# Nanobody mutations against a Shewanella TPR protein

The target is a tetratricopeptide repeat (TPR) protein from Shewanella sp. HN-41, possibly a single domain of it. The site is mostly helical, with a short connecting loop, and mixes hydrophobic and polar side chains.

Target sequence: MFIKSEQFFDAKLALKELCHLSPRYLTKLAHLEFLTGDSLAAVNTYNEYLSQFGEDIHAWIALANVFIRLGAIESAQIALNYVLSVEPDNKQATTLLSSLS

Starting nanobody: QVQLVESGGGLVQAGGSLRLSCAASGSISRILLAGWYRQAPGKQRELVAAILLIGFTKYADSVKGRFTISRDNAKNTVYLQMNSLKPGDTAVYYCNLEITESDSARRYWGQGTQVTVSS

The two are predicted to dock like this:
């Protein structure tokens, strides 16, 4: 039987090693950092990913959720408006953006 | 806890250039978003330019192609390069930073710097 926090710690260590091999694992690491409450780390990791894959709208939405958790409402709005500029019918971005006003 | 120092404003002739700087000091973990707003007498404050941590930028239509926002994360400093200035750019310019300080973010405003563009 696992302790839930211990499983997340081990998963973060494994993902950090995998990120040395492929930057595609950065989104998985960032999501886990978000889930475990390390929102600053999640921001940094999503930003590293998006610097290489800046058109990945799923990652932009995920980053917006981190901003929302932080109360960074203006940052979240900027990110979500970018998503809608690329994919105007994106329901997640529309729903999230409307909840911020 | 966080202090913003704006500089670079002043008087300039139409067609000229100015570079605004906004340096943040104090307990700063990460600037998530930096922006410049402006307010002319009798007008509402408007967003001029914003830049996210990763360099994604947004500009007001009235300044696109003329103004460039940038940031130096190592110095916690944000810049607005203003080229081809017009009398209509005359305003007080305010730096606004959204800064995370661990598990929450806060917005900070500068006191403003006057930009005056003479014909």
């Amino acid at each position: 039987m696992f302790i839930k926090s211990e499983q997340f710690f081990d998963a973060k260590l494994a993902l950090k090693e995998l990120c040395h091999l492929s930057p595609r694992y950065l989104t998985k690491l960032a999501h886990l950092e978000f889930l475990t409450g390390d929102s600053l780390a999640a921001v940094n990791t999503y930003n590293e990913y998006l610097s290489q894959f800046g058109e990945d709208i799923h990652a932009w939405i995920a980053l917006a959720n981190v901003f929302i958790r932080l109360g960074a409402i203006e940052s979240a709005q900027i990110a979500l408006n970018y998503v809608l500029s690329v994919e105007p019918d994106n329901k997640q971005a529309t729903t999230l953006l409307s909840s911020l006003s | 806890q966080v202090q913003l120092v704006e500089s670079g404003g002043g008087l300039v002739q139409a067609g000229g250039s100015l570079r605004l700087s906004c340096a943040a000091s104090g307990s700063i973990s990460r600037i998530l978003l930096a922006g410049w707003y402006r307010q002319a007498p009798g007008k509402q404050r408007e967003l001029v330019a914003a830049i996210l941590l990763i360099g994604f930028t947004k500009y007001a239509d009235s300044v696109k192609g003329r103004f460039t926002i940038s940031r130096d994360n190592a110095k916690n400093t944000v810049y607005l390069q203003m080229n081809s200035l017009k009398p209509g750019d005359t305003a007080v310019y305010y730096c606004n930073l959204e800064i995370t300080e661990s598990d929450s973010a806060r917005r900070y405003w500068g006191q403003g710097t006057q930009v005056t563009v003479s014909s």

Residues are numbered sequentially along each chain, without an antibody numbering scheme. Every structure and change in binding described here is computed, not measured. Each mutant is built from the best design so far, called the parent, and compared with it. Headings give mutations in the nanobody.

## Isoleucine in place of Leu32, phenylalanine in place of Leu33

In CDR1, Leu32 rests against the target's Phe67, and Leu33 against its Glu74, Ser75 and Ile78. Do these mutations improve predicted recognition?

Result: No, predicted recognition worsens. Both positions keep their partners and Ile32 adds the target's Ala72, but the binder's Leu53 loses target Asn47. The new shapes may shift the fit, though the contacts leave the cause unclear.

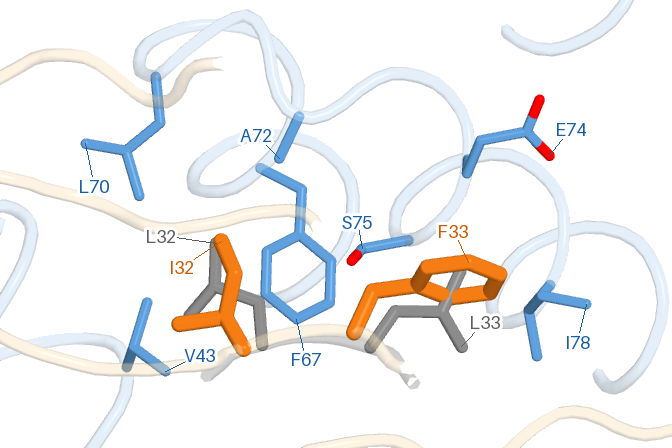
Ile32 and Phe33 near target Phe67, Ala72 and Ile78, with old side chains gray, new ones orange and target residues blue. Here and below, any dashes link polar atoms that lie close in one sampled model; the text counts only contacts that most of the models share.

## Tyrosine in place of both Leu52 and Ile54

In CDR2, Leu52 meets the target's Trp60, Ser75 and Ile78, and Ile54 its Asn47, Leu50 and Trp60. Do we lose predicted affinity?

Result: Yes, predicted affinity falls sharply. Tyr54 adds target Leu63, while Tyr52 gives up Trp60 and Ser75 and hydrogen-bonds to Glu74. The binder's Glu98 also loses its bond to the backbone of target Ile73, suggesting that the rings disturb the wider interface.

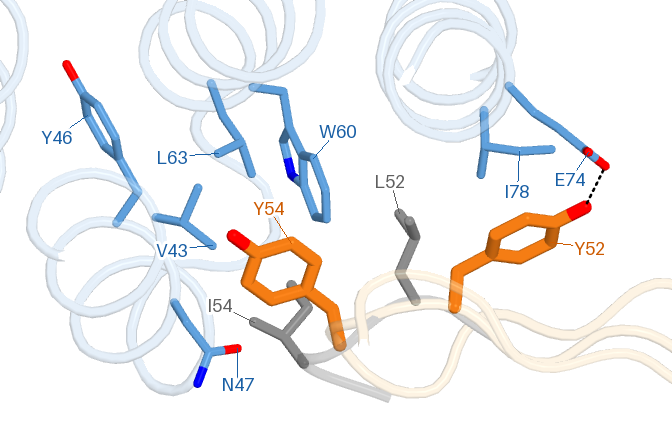
Tyr52 and Tyr54 with target Trp60, Leu63, Glu74 and Ile78.

## Threonine in place of Leu32, lysine in place of Leu33

These leucines cover the target's Phe67 and the patch around its Ile78. Is the mutant predicted to hold on as well as the parent?

Result: No, it is predicted to hold far less well, and it cannot be placed reliably. Lysine could in principle pair with target Glu74, but losing two hydrophobic side chains probably costs more.

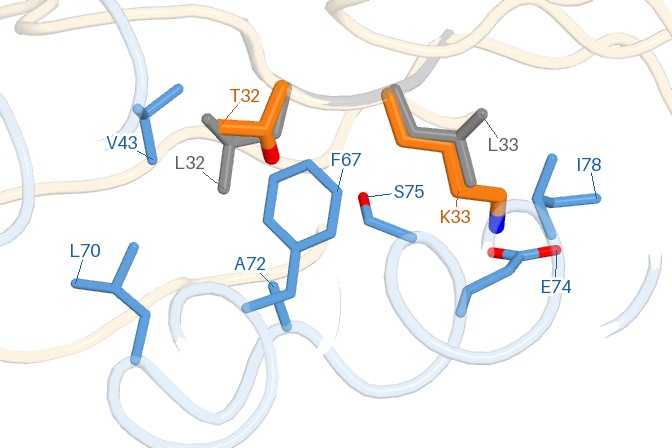
Thr32 and Lys33, laid onto the parent's pose, near target Phe67, Glu74 and Ile78.

## Aspartate in place of Glu98, leucine in place of Thr100

In CDR3, Glu98 hydrogen-bonds to the target backbone at Ile73, Glu74 and Ser75, and to the Ser75 side chain. Thr100 only grazes target Leu40 and Leu70. Up, down or flat: predicted binding?

Result: Down. Leu100 settles against both leucines, but Asp98 keeps only the bonds to Ser75 and remains near the like charge of Glu74. One carbon shorter, aspartate probably cannot reach the whole stretch of backbone.

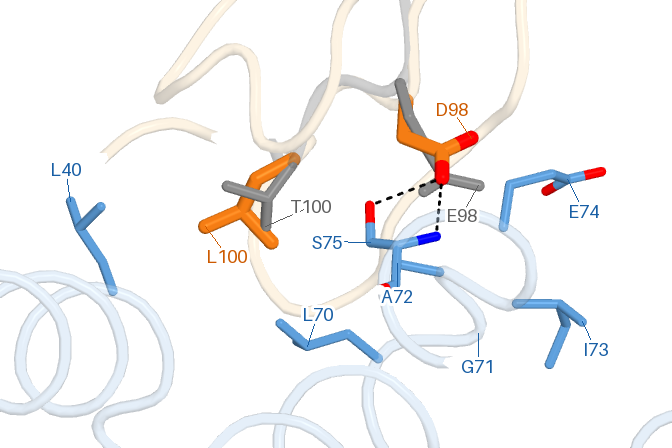
Asp98 and Leu100 with target Leu40, Leu70 and Ile73 to Ser75.

## Aspartate in place of Leu52, leucine in place of Phe56

Both original residues touch the target's Trp60 and Ile78; Leu52 also reaches its Ser75, and Phe56 its Tyr82. Does the modelled complex tighten or loosen?

Result: It loosens in the model. Asp52 only brushes Trp60 and Ile78, and Leu56 retains just a faint contact with Trp60. A charge and a smaller side chain seem to leave this hydrophobic patch poorly covered.

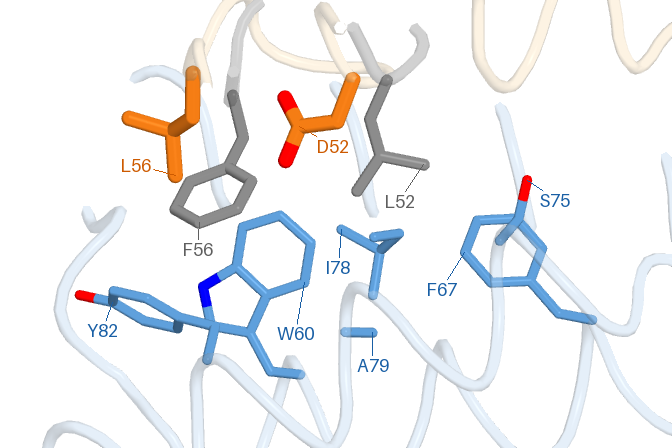
Asp52 and Leu56 near target Trp60, Ile78 and Tyr82.

## Tyrosine in place of Phe56, valine in place of Thr100

Phe56 lies against the target's Trp60, Ile78 and Tyr82, and Thr100 at the fringe of its Leu40 and Leu70. Does predicted recognition improve?

Result: Yes, predicted recognition improves, and this mutant becomes the parent. Tyr56 keeps all three partners, while Val100 just skims Leu70. The contacts do not explain the gain, although swapping threonine's hydroxyl for a methyl may suit a leucine neighborhood.

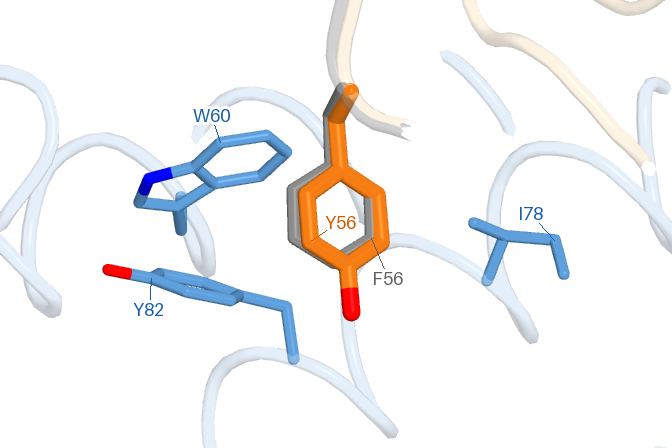
Tyr56 with target Trp60, Ile78 and Tyr82.

## Isoleucine in place of Leu52, histidine in place of Arg107

Leu52 now touches the target's Trp60, Phe67, Ser75 and Ile78. Arg107, in CDR3, forms a salt bridge with target Glu74. Do we lose predicted affinity?

Result: Yes, predicted affinity falls. Ile52 retains only Trp60 and Ile78, and His107 touches Glu74 without the salt bridge. Either isoleucine's different branching or histidine's shorter, mostly neutral side chain could be responsible.

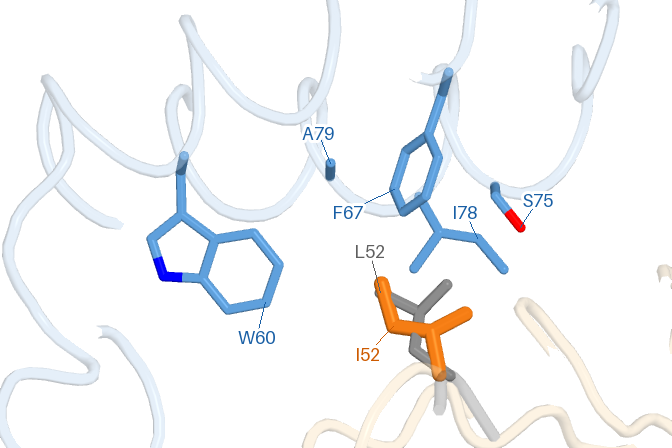
Ile52 with target Trp60, Phe67, Ser75 and Ile78.

## Tryptophan in place of Leu53, leucine in place of Ala105

Leu53 touches the target's Asn47. Ala105, in CDR3, sits against target Ala72 and shares a backbone hydrogen bond with Leu70. Does the modelled mutant hold on as well as before?

Result: No, its predicted hold is much weaker, and no dependable binding arrangement emerges. Both mutations add bulk, and leucine may crowd the close backbone approach at 105, but their effects cannot be separated.

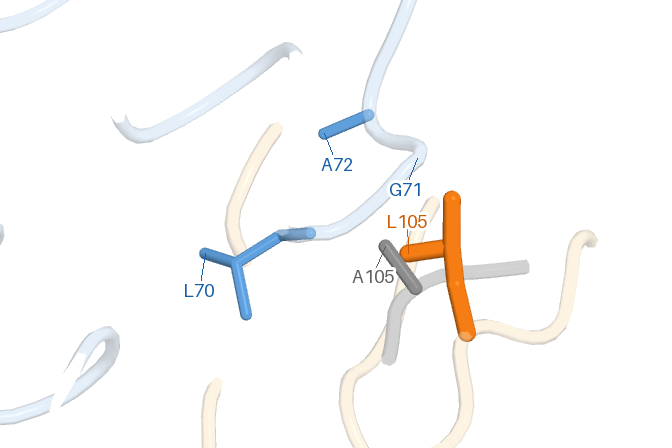
Leu105 beside target Leu70, Gly71 and Ala72.

## Arginine in place of Leu52, tryptophan in place of Leu53

Leu52 occupies the patch formed by the target's Trp60, Phe67, Ser75 and Ile78, while Leu53 meets its Asn47. Up, down or flat: predicted binding?

Result: Down, by a large margin. Arg52 keeps only Ile78, and Trp53 spreads across leucine's former patch. The binder's Tyr56 loses Trp60 and Ile78, and its Ile54 loses target Leu50. Tryptophan's many contacts apparently cannot make up for a rearranged CDR2.

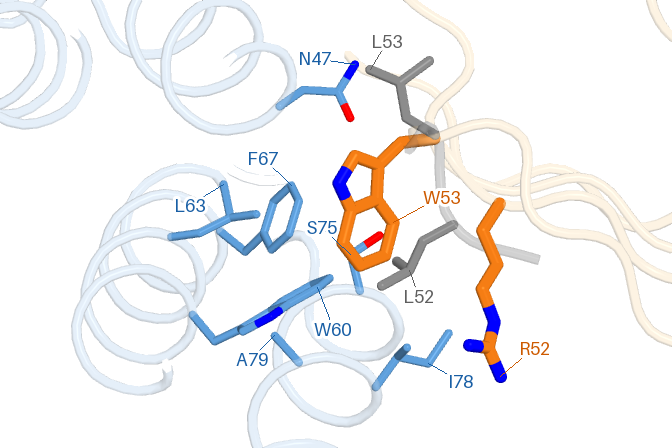
Arg52 and Trp53 with target Asn47, Trp60, Phe67 and Ile78.

## Isoleucine in place of Leu53, glutamine in place of Glu101

Leu53 touches the target's polar Asn47, and Glu101, in CDR3, has no stable partner. Does the modelled complex tighten or loosen?

Result: It tightens in the model, and both mutations are carried forward. Ile53 meets target Val43 and Phe67, plausibly better company for a hydrocarbon side chain, although the binder's Leu52 loses Ile78. Gln101 makes no lasting contact, but removing a negative charge could also contribute.

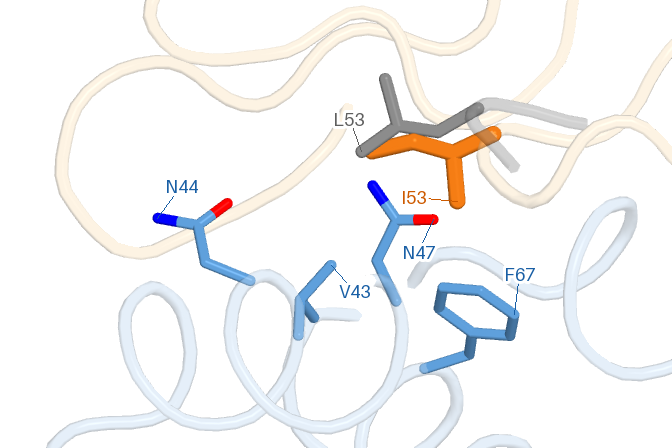
Ile53 with target Val43, Asn47 and Phe67.

## Methionine in place of Ile54, aspartate in place of Tyr56

Ile54 now touches the target's Asn47, Leu50, Trp60 and Leu63, and Tyr56 its Trp60, Ile78 and Tyr82. Does predicted recognition improve?

Result: No, predicted recognition worsens. Met54 trades Leu63 for target Ser51, and Asp56 has no consistent contact. The binder's Leu52 also loses Trp60, Phe67 and Ser75. Removing the ring from a hydrophobic surface is the likelier cause.

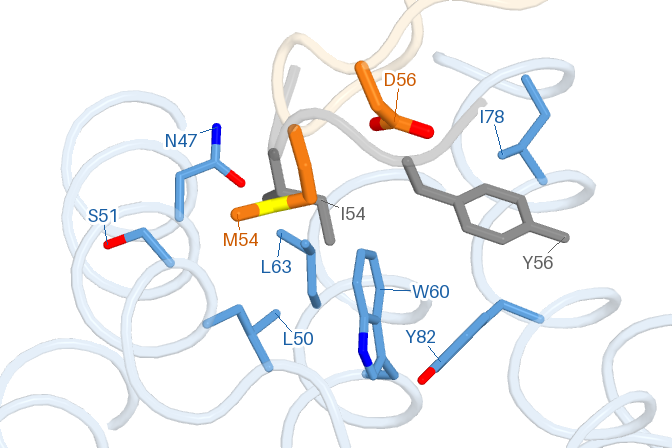
Met54 and Asp56 near target Leu50, Trp60, Ile78 and Tyr82.

## Leucine in place of Ile54, valine in place of Arg107

Ile54 lies among the target's Asn47, Leu50, Trp60 and Leu63, and Arg107 pairs with its Glu74. Do we lose predicted affinity?

Result: Yes, predicted affinity drops steeply, and the mutant's position on the target is uncertain. Valine cannot form the salt bridge, which fits the earlier loss with histidine, though neither mutant changes 107 alone.

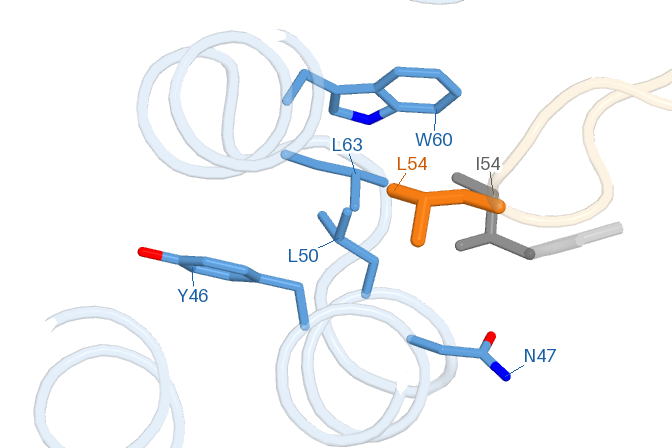
Leu54, laid onto the parent's pose, near target Asn47, Leu50, Trp60 and Leu63.

## Phenylalanine in place of Tyr56, threonine in place of Val100

These mutations restore the starting residues. Tyr56 touches the target's Trp60, Ile78 and Tyr82, and Val100 now meets its Leu40 and Leu70. Is the mutant predicted to hold on as well?

Result: No, it is predicted to hold less well. Phe56 keeps the same partners, while Thr100 loses Leu70. This supports the Tyr56 and Val100 pair in a second background without showing which matters more.

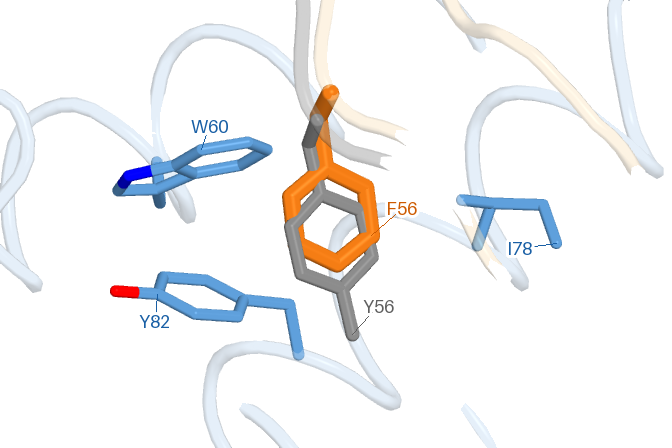
Phe56 with target Trp60, Ile78 and Tyr82.

## Asparagine in place of Leu33, tryptophan in place of Tyr56

Both original residues touch the target's Ile78; Leu33 also meets its Glu74 and Ser75, and Tyr56 its Trp60 and Tyr82. Up, down or flat: predicted binding?

Result: Down. Asn33 keeps only a hydrogen bond to Glu74, and Trp56 loses Ile78. The binder's Leu52 picks up Ile78 but leaves Trp60, Phe67 and Ser75. The new bond probably does not repay the lost hydrophobic contact.

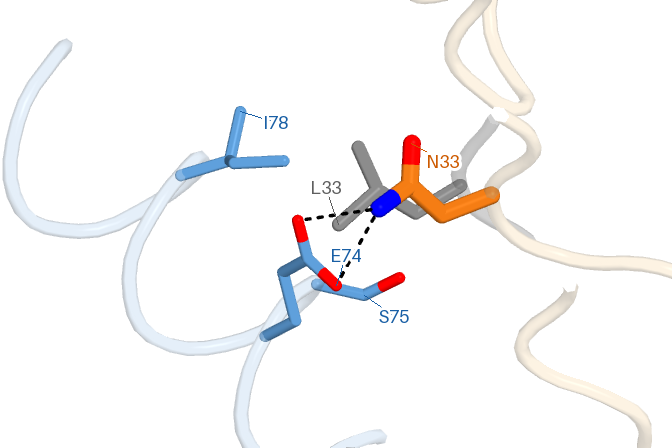
Asn33 with target Glu74, Ser75 and Ile78.

## Aspartate in place of Ser29, threonine in place of Ile54

Ser29, in CDR1, grazes the target's Leu40, while Ile54 touches its Asn47, Leu50, Trp60 and Leu63. Does the modelled complex tighten or loosen?

Result: It tightens in the model, making this mutant the parent. Asp29 contacts Leu40 more fully, and Thr54 keeps only Trp60. These contacts do not readily explain the gain; a smaller residue at 54 may let its neighbors settle better.

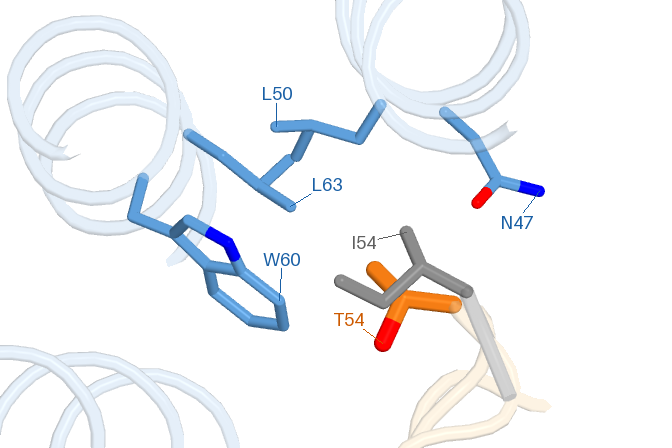
Thr54 near target Asn47, Leu50, Trp60 and Leu63.

## Asparagine in place of Glu98, valine in place of Ala105

Glu98 hydrogen-bonds along the target's Ile73 to Ser75. Ala105 touches target Leu70 and Ala72 and bonds to the Leu70 backbone. Does predicted recognition improve?

Result: No, predicted recognition is far worse. Asn98 loses the hydrogen bonds and only skims Glu74 and Ser75, while Val105 keeps its neighbors but loses the backbone bond. Along with the Asp98 and Leu105 mutants, this suggests a need for reach at 98 and compactness at 105.

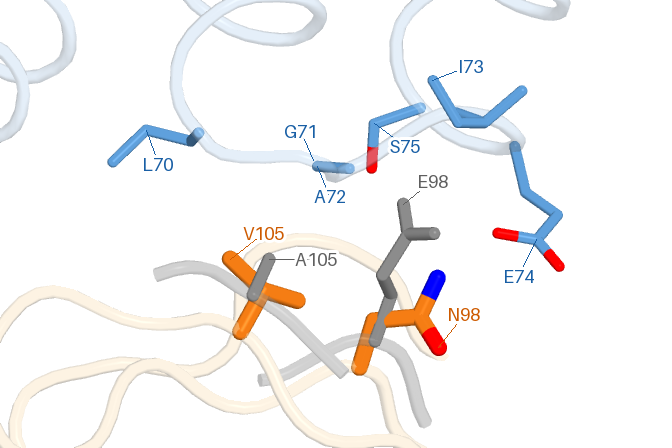
Asn98 and Val105 beside target Leu70 to Ser75.

## What the predictions favor

The best design carries Asp29, Ile53, Thr54, Tyr56, Val100 and Gln101. It is predicted to bind far better than the starting nanobody, with a confidently modelled interface.

Final sequence: QVQLVESGGGLVQAGGSLRLSCAASGSIDRILLAGWYRQAPGKQRELVAAILITGYTKYADSVKGRFTISRDNAKNTVYLQMNSLKPGDTAVYYCNLEIVQSDSARRYWGQGTQVTVSS

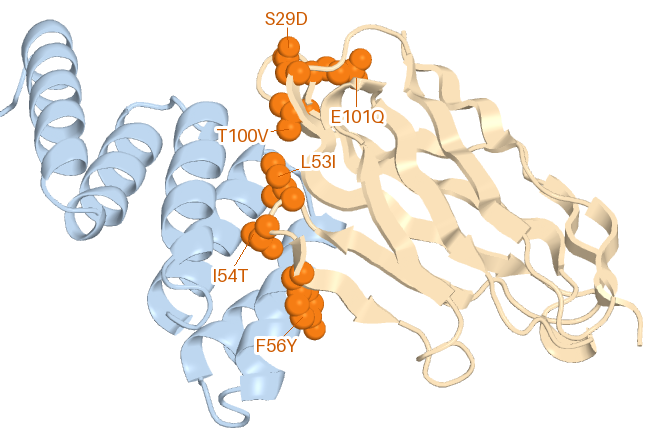
The final complex, with the target pale blue, the binder pale orange and side chains that differ from the start as orange spheres.

Because the mutations come in pairs, preferences at single positions are inferences. The predictions favor covering the target's Trp60, Phe67, Ile78 and Tyr82 with well-fitted hydrophobic side chains: leucines at binder positions 32, 33 and 52, isoleucine at 53 and tyrosine at 56. Valine at 100 suits target Leu70, and a small threonine suffices at 54. At the edge, the binder's Asp29 and Arg30 meet target Leu40, and Arg30 hydrogen-bonds to Asn44.

Along the target's Leu70 to Ser75, the predictions favor precise polar contacts from the binder: glutamate at 98 to reach the backbone, alanine at 105 for a close backbone bond, and arginine at 107 to pair with Glu74. They argue against shortening 98, enlarging 105, removing the charge at 107, putting charges or oversized rings into the hydrophobic center, and judging a mutation by its added contacts alone.